# Nanobody design against a Deltaproteobacteria endonuclease domain-containing protein

Target, an endonuclease domain-containing protein from a Deltaproteobacteria bacterium: MSKANRFTLRERARQLRRDQTVAEKTLWARLRSRQLNGFKFRRQFVIGHFITDFCCCKQRLVVVEIDGGQHASKTATDETRSAFLRSRGYKVLRFWDNEVFENIDGVLEQIAQALNDAARNQNPHPFPSPSGRGL

Starting nanobody, numbered sequentially along the chain: QVQLVESGGGLVQAEGSLRLSCLVSGDSIGLGLLGWYRQAPGKQREFVARISSFGNTEYADSVRGRFTISKDNSKKTLYLQMGSLQPEDTAVYYCRLELYYDYWGQGTQVTVSS

A model of the two together, with the target as the first chain:
């Protein structure tokens, strides 16, 4: 991406942070300042050509998106976005506005599980059981 | 690792009904965003219906009021109840799980004759 294109995306990301939806503000109030198990999230973070709602990008490569209910008309664009993010190793979670409003604790539990699962390149099998050796 | 297997497709007359099933292997059915998509001959795959891990549903406008998505976590099965079927509903229907990665089934054919 050219330097000019990257600057434009960063400026647009700053504008989006000023215009956050109520659902985005509600979730950010619970993610900010490392409140979720010490993980640092950033808002409206740029990854490649896409502006993500929330990202824990340094520690776990987890993206969280909040949908306002219009994504039925964006299937092809959603597929391109998701494929790009996942090709770069990101786990992508999506929640609806009403899920944030009505069950924020459940949303946070799923985000926390994604962060734990994202640590997984090292979750080796437990110690071999006493019966783990076959002949 | 995760496998999705659709069933319940077939040939049905217009105004008829079908129920599609998608068996989800593993313990993933209670956590992800499950959905149905369809692809008619010569067209791009399109969204049909979606159900979240919390039970919230979303429908494409073309099927709202005619189709009902549901799931049974104990049976590890996603359902699509299709009513008032029309020839334009003819397509291959795919089950999708969006958890951390994107999983797709192999599809089941639905054909609605006039």
């Amino acid at each position: 991406m050219s330097k000019a294109n990257r600057f434009t995306l960063r400026e647009r990301a700053r504008q989006l942070r000023r215009d956050q939806t109520v659902a985005e503000k509600t979730l950010w109030a619970r993610l900010r300042s490392r409140q979720l198990n010490g993980f640092k999230f950033r808002r409206q973070f740029v990854i490649g050509h896409f502006i993500t709602d929330f990202c824990c990008c340094k520690q776990r490569l987890v993206v969280v998106e909040i949908d306002g209910g219009q994504h039925a008309s964006k299937t092809a664009t959603d597929e391109t976005r998701s494929a790009f993010l996942r090709s770069r190793g990101y786990k992508v979670l999506r929640f609806w506005d009403n899920e944030v409003f009505e069950n924020i604790d459940g949303v946070l539990e799923q985000i926390a599980q994604a962060l734990n699962d994202a640590a997984r390149n090292q979750n080796p099998h437990p110690f071999p059981s006493p019966s783990g050796r076959g002949l | 690792q995760v496998q999705l297997v659709e069933s319940g497709g077939g040939l049905v007359q217009a105004e008829g009904s079908l129920r599609l099933s998608c068996l989800v292997s593993g313990d993933s059915i209670g956590l992800g965003l499950l959905g149905w998509y369809r692809q008619a001959p010569g067209k791009q795959r399109e969204f049909v219906a979606r159900i979240s891990s919390f039970g919230n549903t979303e429908y494409a406008d073309s099927v709202r009021g005619r189709f009902t998505i549901s799931k049974d976590n104990s049976k590890k099965t996603l359902y699509l109840q299709m009513g008032s079927l029309q020839p334009e509903d003819t397509a291959v229907y795919y089950c999708r799980l969006e958890l951390y990665y994107d999983y797709w089934g192999q599809g089941t054919q639905v054909t609605v004759s006039s």

All structures and binding effects here are predictions, made by scoring modelled interfaces rather than by measurement.

1. R50M in CDR2 with L99F in CDR3 scores above the starting design and becomes the running best. R50 lay against target W96 but brought a positive charge close to target R94. Methionine keeps the tryptophan contact without that charge. L99 only grazed target V92, whereas F99 packs against target L93 in a shifted pose. Relieved repulsion and added hydrophobic contact could both contribute.

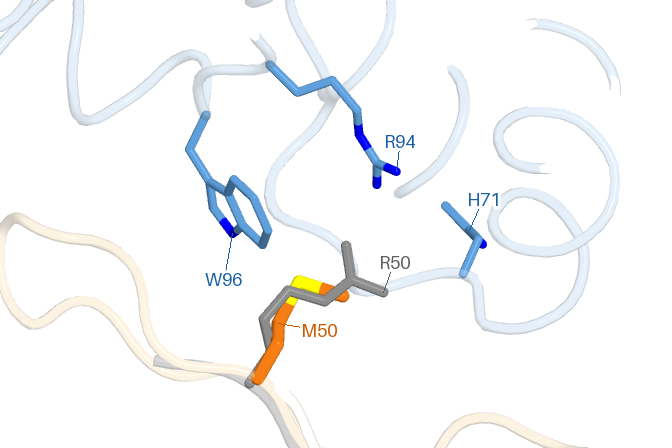
R50M near target H71, R94 and W96, with the old side chain gray, the new one orange and target residues blue. The close-ups each come from a single predicted structure, whose polar contacts are dashed; the text follows the consensus of the predictions, so the two can differ.

2. The mutant N56Y, R96H, E98Y scores far below the running best. In CDR2, N56 hydrogen-bonded to target E99, while in CDR3, R96 and E98 formed salt bridges with target E79 and R94, respectively. All three become ring-bearing residues, and the model cannot place the mutant reliably. Lost polar pairing or added bulk may be responsible.

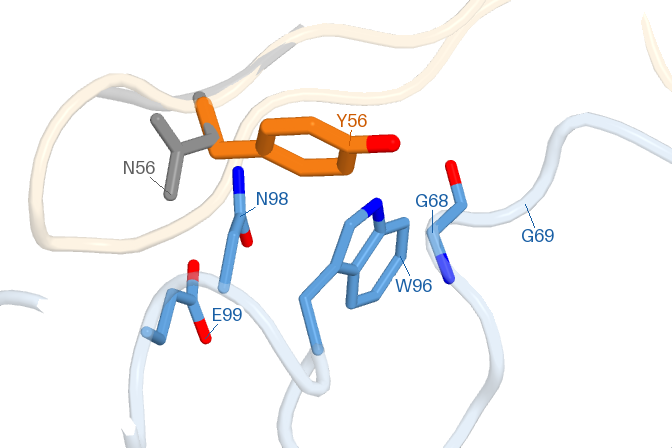
N56Y laid onto the earlier pose, near target W96, N98 and E99.

3. L33I in CDR1 is superior by the score and is carried forward. Both side chains pack against target R94 and W96, and binder Y101 gains a contact with target K91. Isoleucine branches closer to the backbone, which may settle the loop differently, but the unchanged partners at position 33 leave the gain largely unexplained.

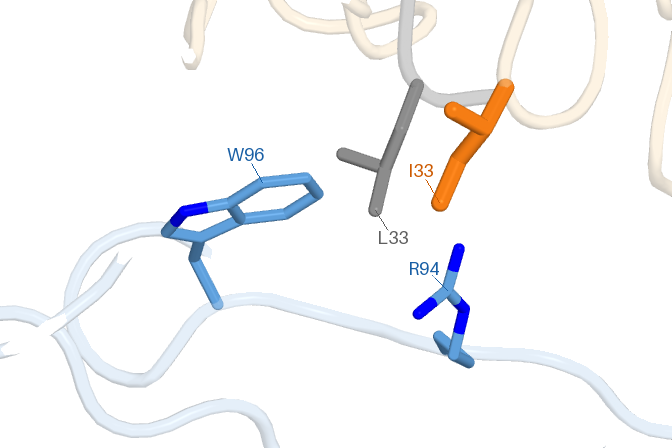
L33I beside target R94 and W96.

4. With G32Y in CDR1, the design scores far below the running best. The backbone of G32 hydrogen-bonded to target Q110, and the mutant has no dependable pose. Glycine allows close approach and unusual backbone angles, so a tyrosine may crowd the site or distort the loop.

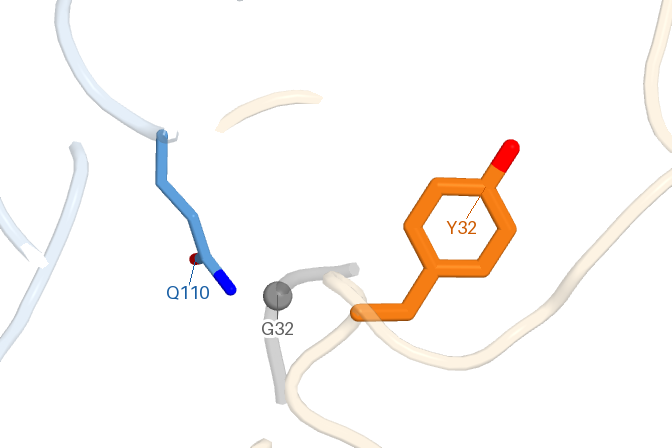
G32Y laid onto the earlier pose, near target Q110.

5. M50F in CDR2 with Y101S in CDR3 is far inferior by the score. M50 rested on target W96 and Y101 on target K91, but the mutant's placement is uncertain. A rigid ring may not fit where flexible methionine did, and serine is probably too short to reach the lysine. Neither mutation is tested alone.

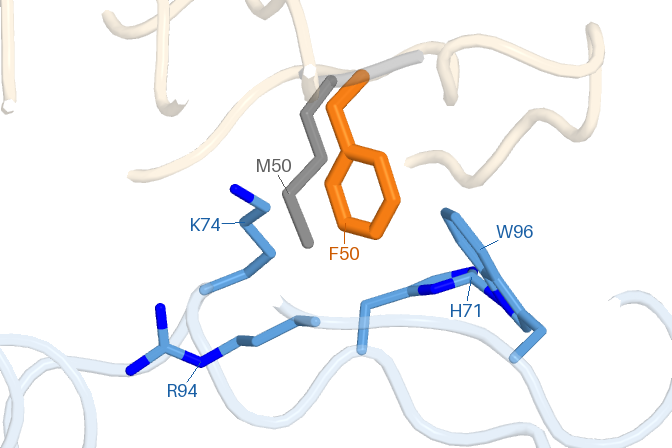
M50F among target H71, K74, R94 and W96.

6. Two CDR2 mutations, S53D and Y59R, produce a mutant that scores far below the running best. S53 hydrogen-bonded to target Q110, while Y59 had no consistent partner. No convincing pose emerges. Changing the serine is the more direct disturbance to the interface, although either new charge could matter.

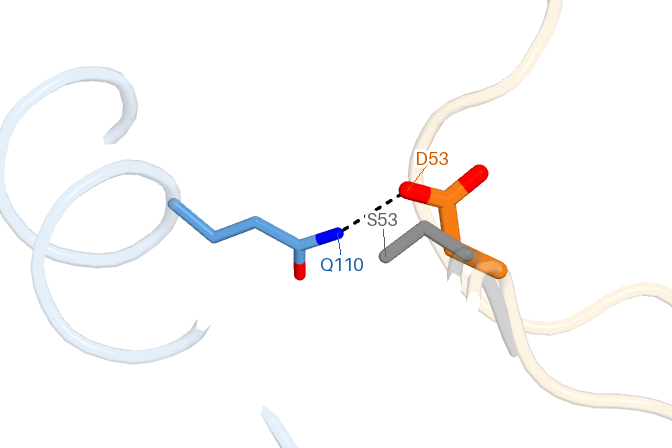
S53D beside target Q110.

7. S53T in CDR2 with Y103S in CDR3 is much inferior by the score. Threonine still touches target Q110 but loses the serine's hydrogen bond, despite having a hydroxyl of its own. Position 103 has no consistent target contact before or after. Elsewhere, binder F47 gains target A72 and binder Y101 loses target K91. Together with mutant 6, this suggests that serine suits position 53, though both mutants carry a second mutation.

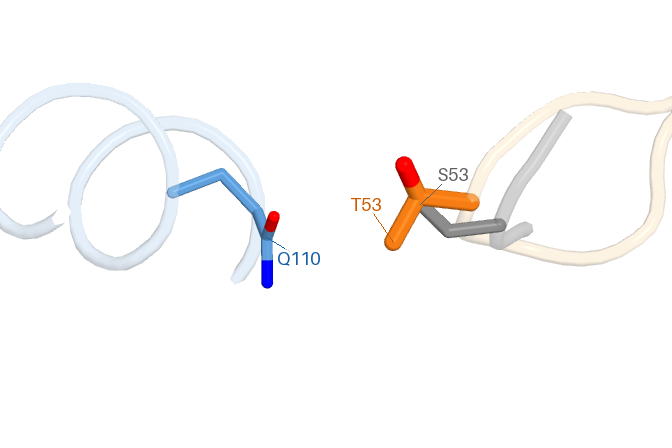
S53T beside target Q110.

8. The combination S52T, N56S, F99S scores far below the running best. In CDR2, S52 and N56 both packed on target W96 and hydrogen-bonded to target E99, with N56 also bonding to target N98. In CDR3, F99 covered target L93, Q110, Q113 and A114. The mutant cannot be placed with confidence, plausibly because it disturbs the polar network and removes a broad hydrophobic contact at once.

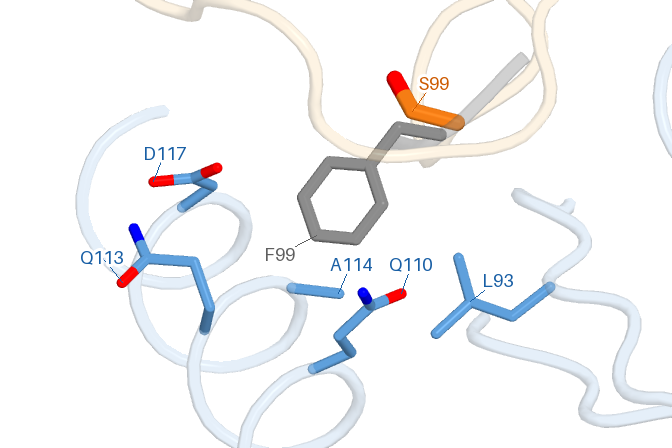
F99S laid onto the earlier pose, near target L93, Q110, Q113, A114 and D117.

9. Y100L in CDR3 scores about level with the running best and is not kept. Tyrosine packed on target K91, D117 and A118, and leucine covers K91, A114 and D117. The pose shifts, taking binder N56 and E58 off target W96 and binder F47 off target T75. In this design, a sizeable aliphatic side chain appears able to stand in for the ring.

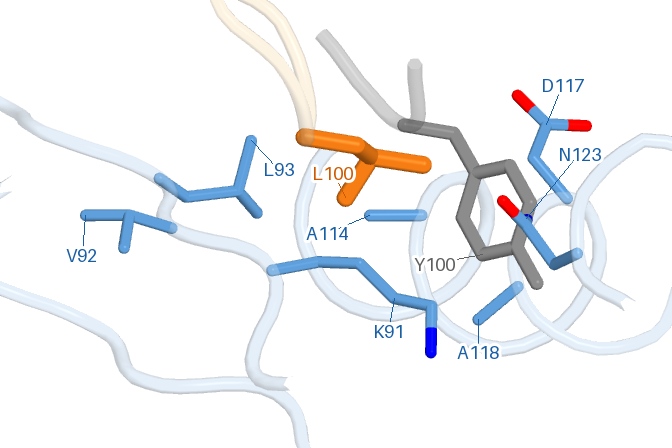
Y100L among target K91, V92, L93, A114, D117 and A118.

10. L31F and I33T in CDR1, with Y59F in CDR2, leave the design far inferior by the score. F31 packs on target Q110, which leucine only brushed, and F59 lightly touches target A72. However, T33 gives up the packing that isoleucine had with target R94 and W96, and binder F99 loses target Q110. The smaller, more polar residue at 33 is a likely cause, though it is not isolated.

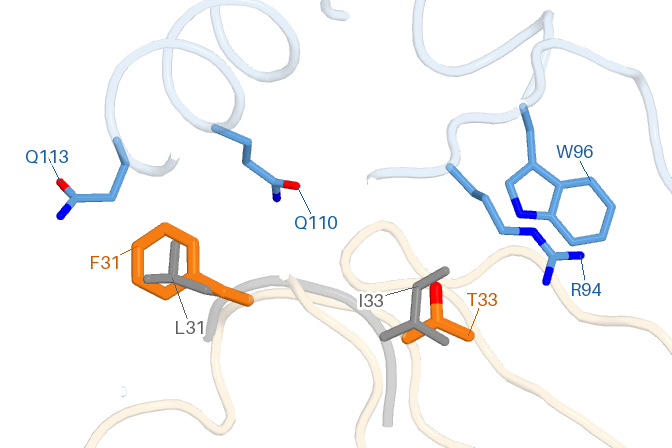
L31F and I33T with target R94, W96, Q110 and Q113.

11. Y59Q in CDR2, with Y100L and D102K in CDR3, scores below the running best. Q59 only grazes target H71, and L100 packs on target K91, L93 and A114. D102 formed a salt bridge with target R86. Lysine pairs with target E79 instead, but puts a positive charge beside that arginine. Binder F99 also loses target Q110 and Q113. Since Y100L alone made little difference, the charge reversal is a reasonable suspect.

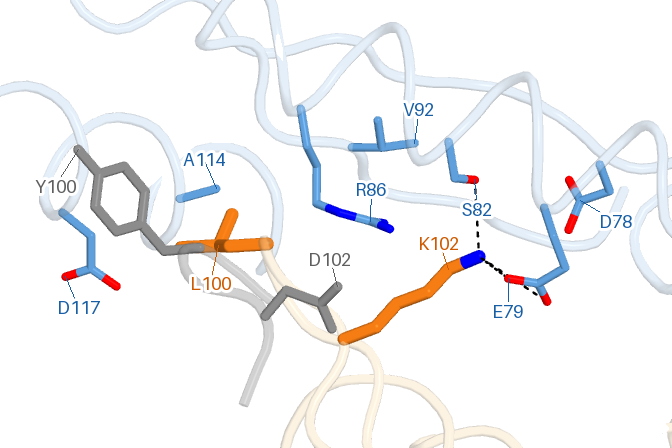
Y100L and D102K with target E79, R86, V92, A114 and D117.

12. E58M in CDR2 with E98N in CDR3 is superior by the score, and both mutations join the running best. Methionine keeps the glutamate's contact with target W96 and adds target G69, offering a nonpolar surface suited to the tryptophan. N98 gives up salt bridges with target R86 and R94 and only grazes the latter, so those bridges seem dispensable. As the pose shifts, binder Y100 gains a backbone-to-backbone hydrogen bond with target strand residue V92, and binder R96 pairs with target D78. Binder N56 loses its bond to target N98.

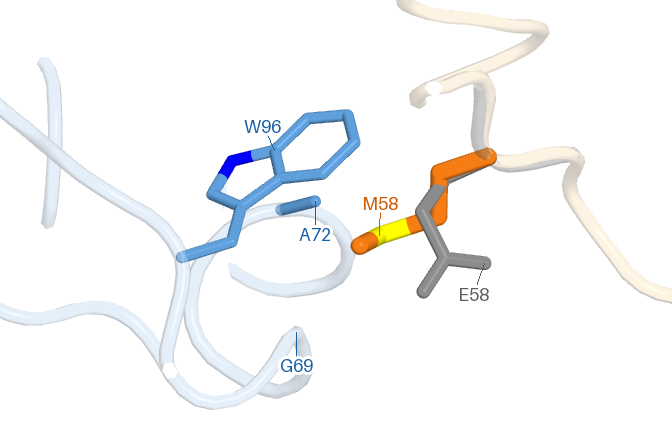
E58M near target G69, A72 and W96, with the old binder laid onto the new pose.

13. The mutant L31F, T57F, R96Y scores above the running best and replaces it. In CDR1, F31 loses leucine's faint contact with target Q110. In CDR2, F57 only brushes target W96, as threonine did. The clearest change is in CDR3, where Y96 trades a salt bridge with target D78 for packing on target K74, and binder D102 gains a salt bridge with target R94. An uncharged ring may suit the lysine's long aliphatic stem, but the credit cannot be divided among the mutations.

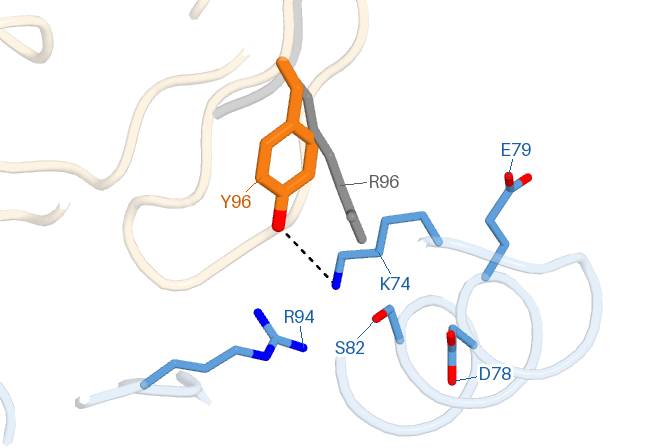
R96Y among target K74, D78, E79, S82 and R94.

14. I33K in CDR1, with Y96R and Y100H in CDR3, is far inferior by the score. I33 packed on target R94 and Y96 on target K74, so both replacements would bring positive charge toward a basic residue. Y100 lay across target K91, L93, A114 and D117, hydrogen-bonding to D117 and, through its backbone, to V92. The smaller, more polar histidine may cover this patch poorly. With no reliable pose for the mutant, these remain inferences.

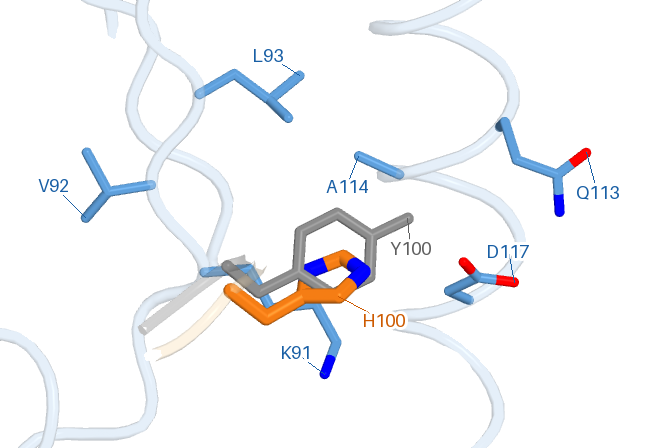
Y100H laid onto the earlier pose, near target K91, V92, L93, A114 and D117.

15. On its own, S52T in CDR2 scores far below the running best. Serine packed on target W96 while hydrogen-bonding to target E99, and the threonine mutant has no trustworthy pose. One extra methyl group apparently crowds the site or misdirects the hydroxyl. The same mutation may have contributed to the drop in mutant 8.

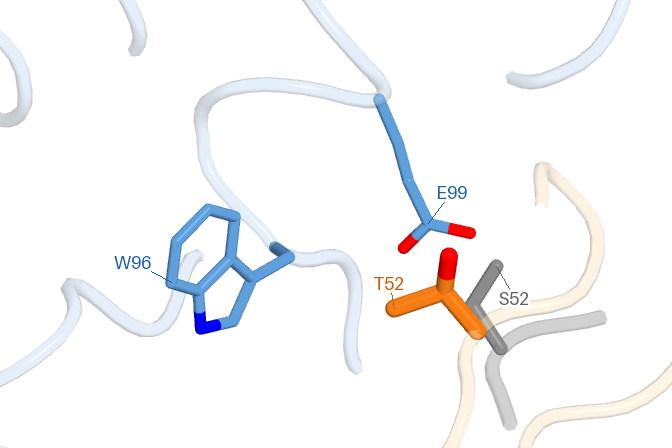
S52T beside target W96 and E99.

The best design overall is mutant 13, which scores far above the start and has a confidently predicted interface. It carries L31F, L33I, R50M, T57F, E58M, R96Y, E98N and L99F.

Its sequence: QVQLVESGGGLVQAEGSLRLSCLVSGDSIGFGILGWYRQAPGKQREFVAMISSFGNFMYADSVRGRFTISKDNSKKTLYLQMGSLQPEDTAVYYCYLNFYYDYWGQGTQVTVSS

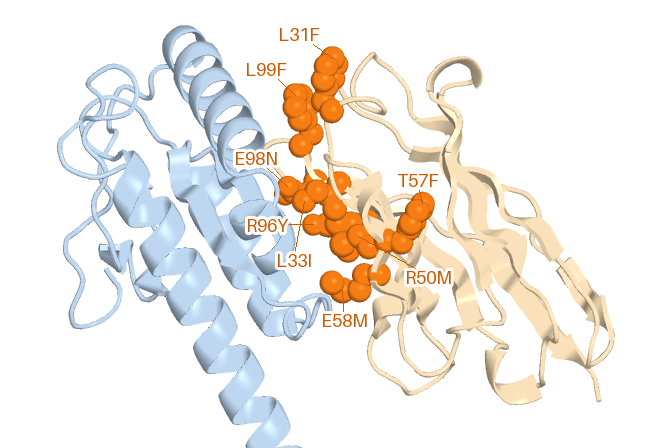
The final complex, with the target pale blue, the binder pale orange and the side chains that differ from the start as orange spheres.

Against this target, the predictions favor a CDR2 that surrounds target W96 with methionines at 50 and 58 and small polar residues, S52 and N56, that also hydrogen-bond to target E99. Binder S53 bonds to target Q110, and binder F54, never varied, covers target F95, E99, G106, V107 and Q110. In CDR1, the predictions favor glycine at 32 and isoleucine at 33, the latter against target R94.

In CDR3, they favor a large, mostly nonpolar side chain at 100, between the target strand around V92 and the helix bearing A114 and D117. They also favor an acidic residue at 102, which pairs with target K74 and R94 in the final model. With less certainty, they support tyrosine at 96, asparagine at 98 and phenylalanine at 99. The framework adds Y37 against target K74, F47 against target A72 and a salt bridge from R45 to target E79.

The clearest changes to avoid are tyrosine at 32 and threonine at 52, each strongly disfavored on its own. Combined mutations also argue against replacing S53, putting a polar residue at 33, or introducing positive charge beside target K74, R86 and R94.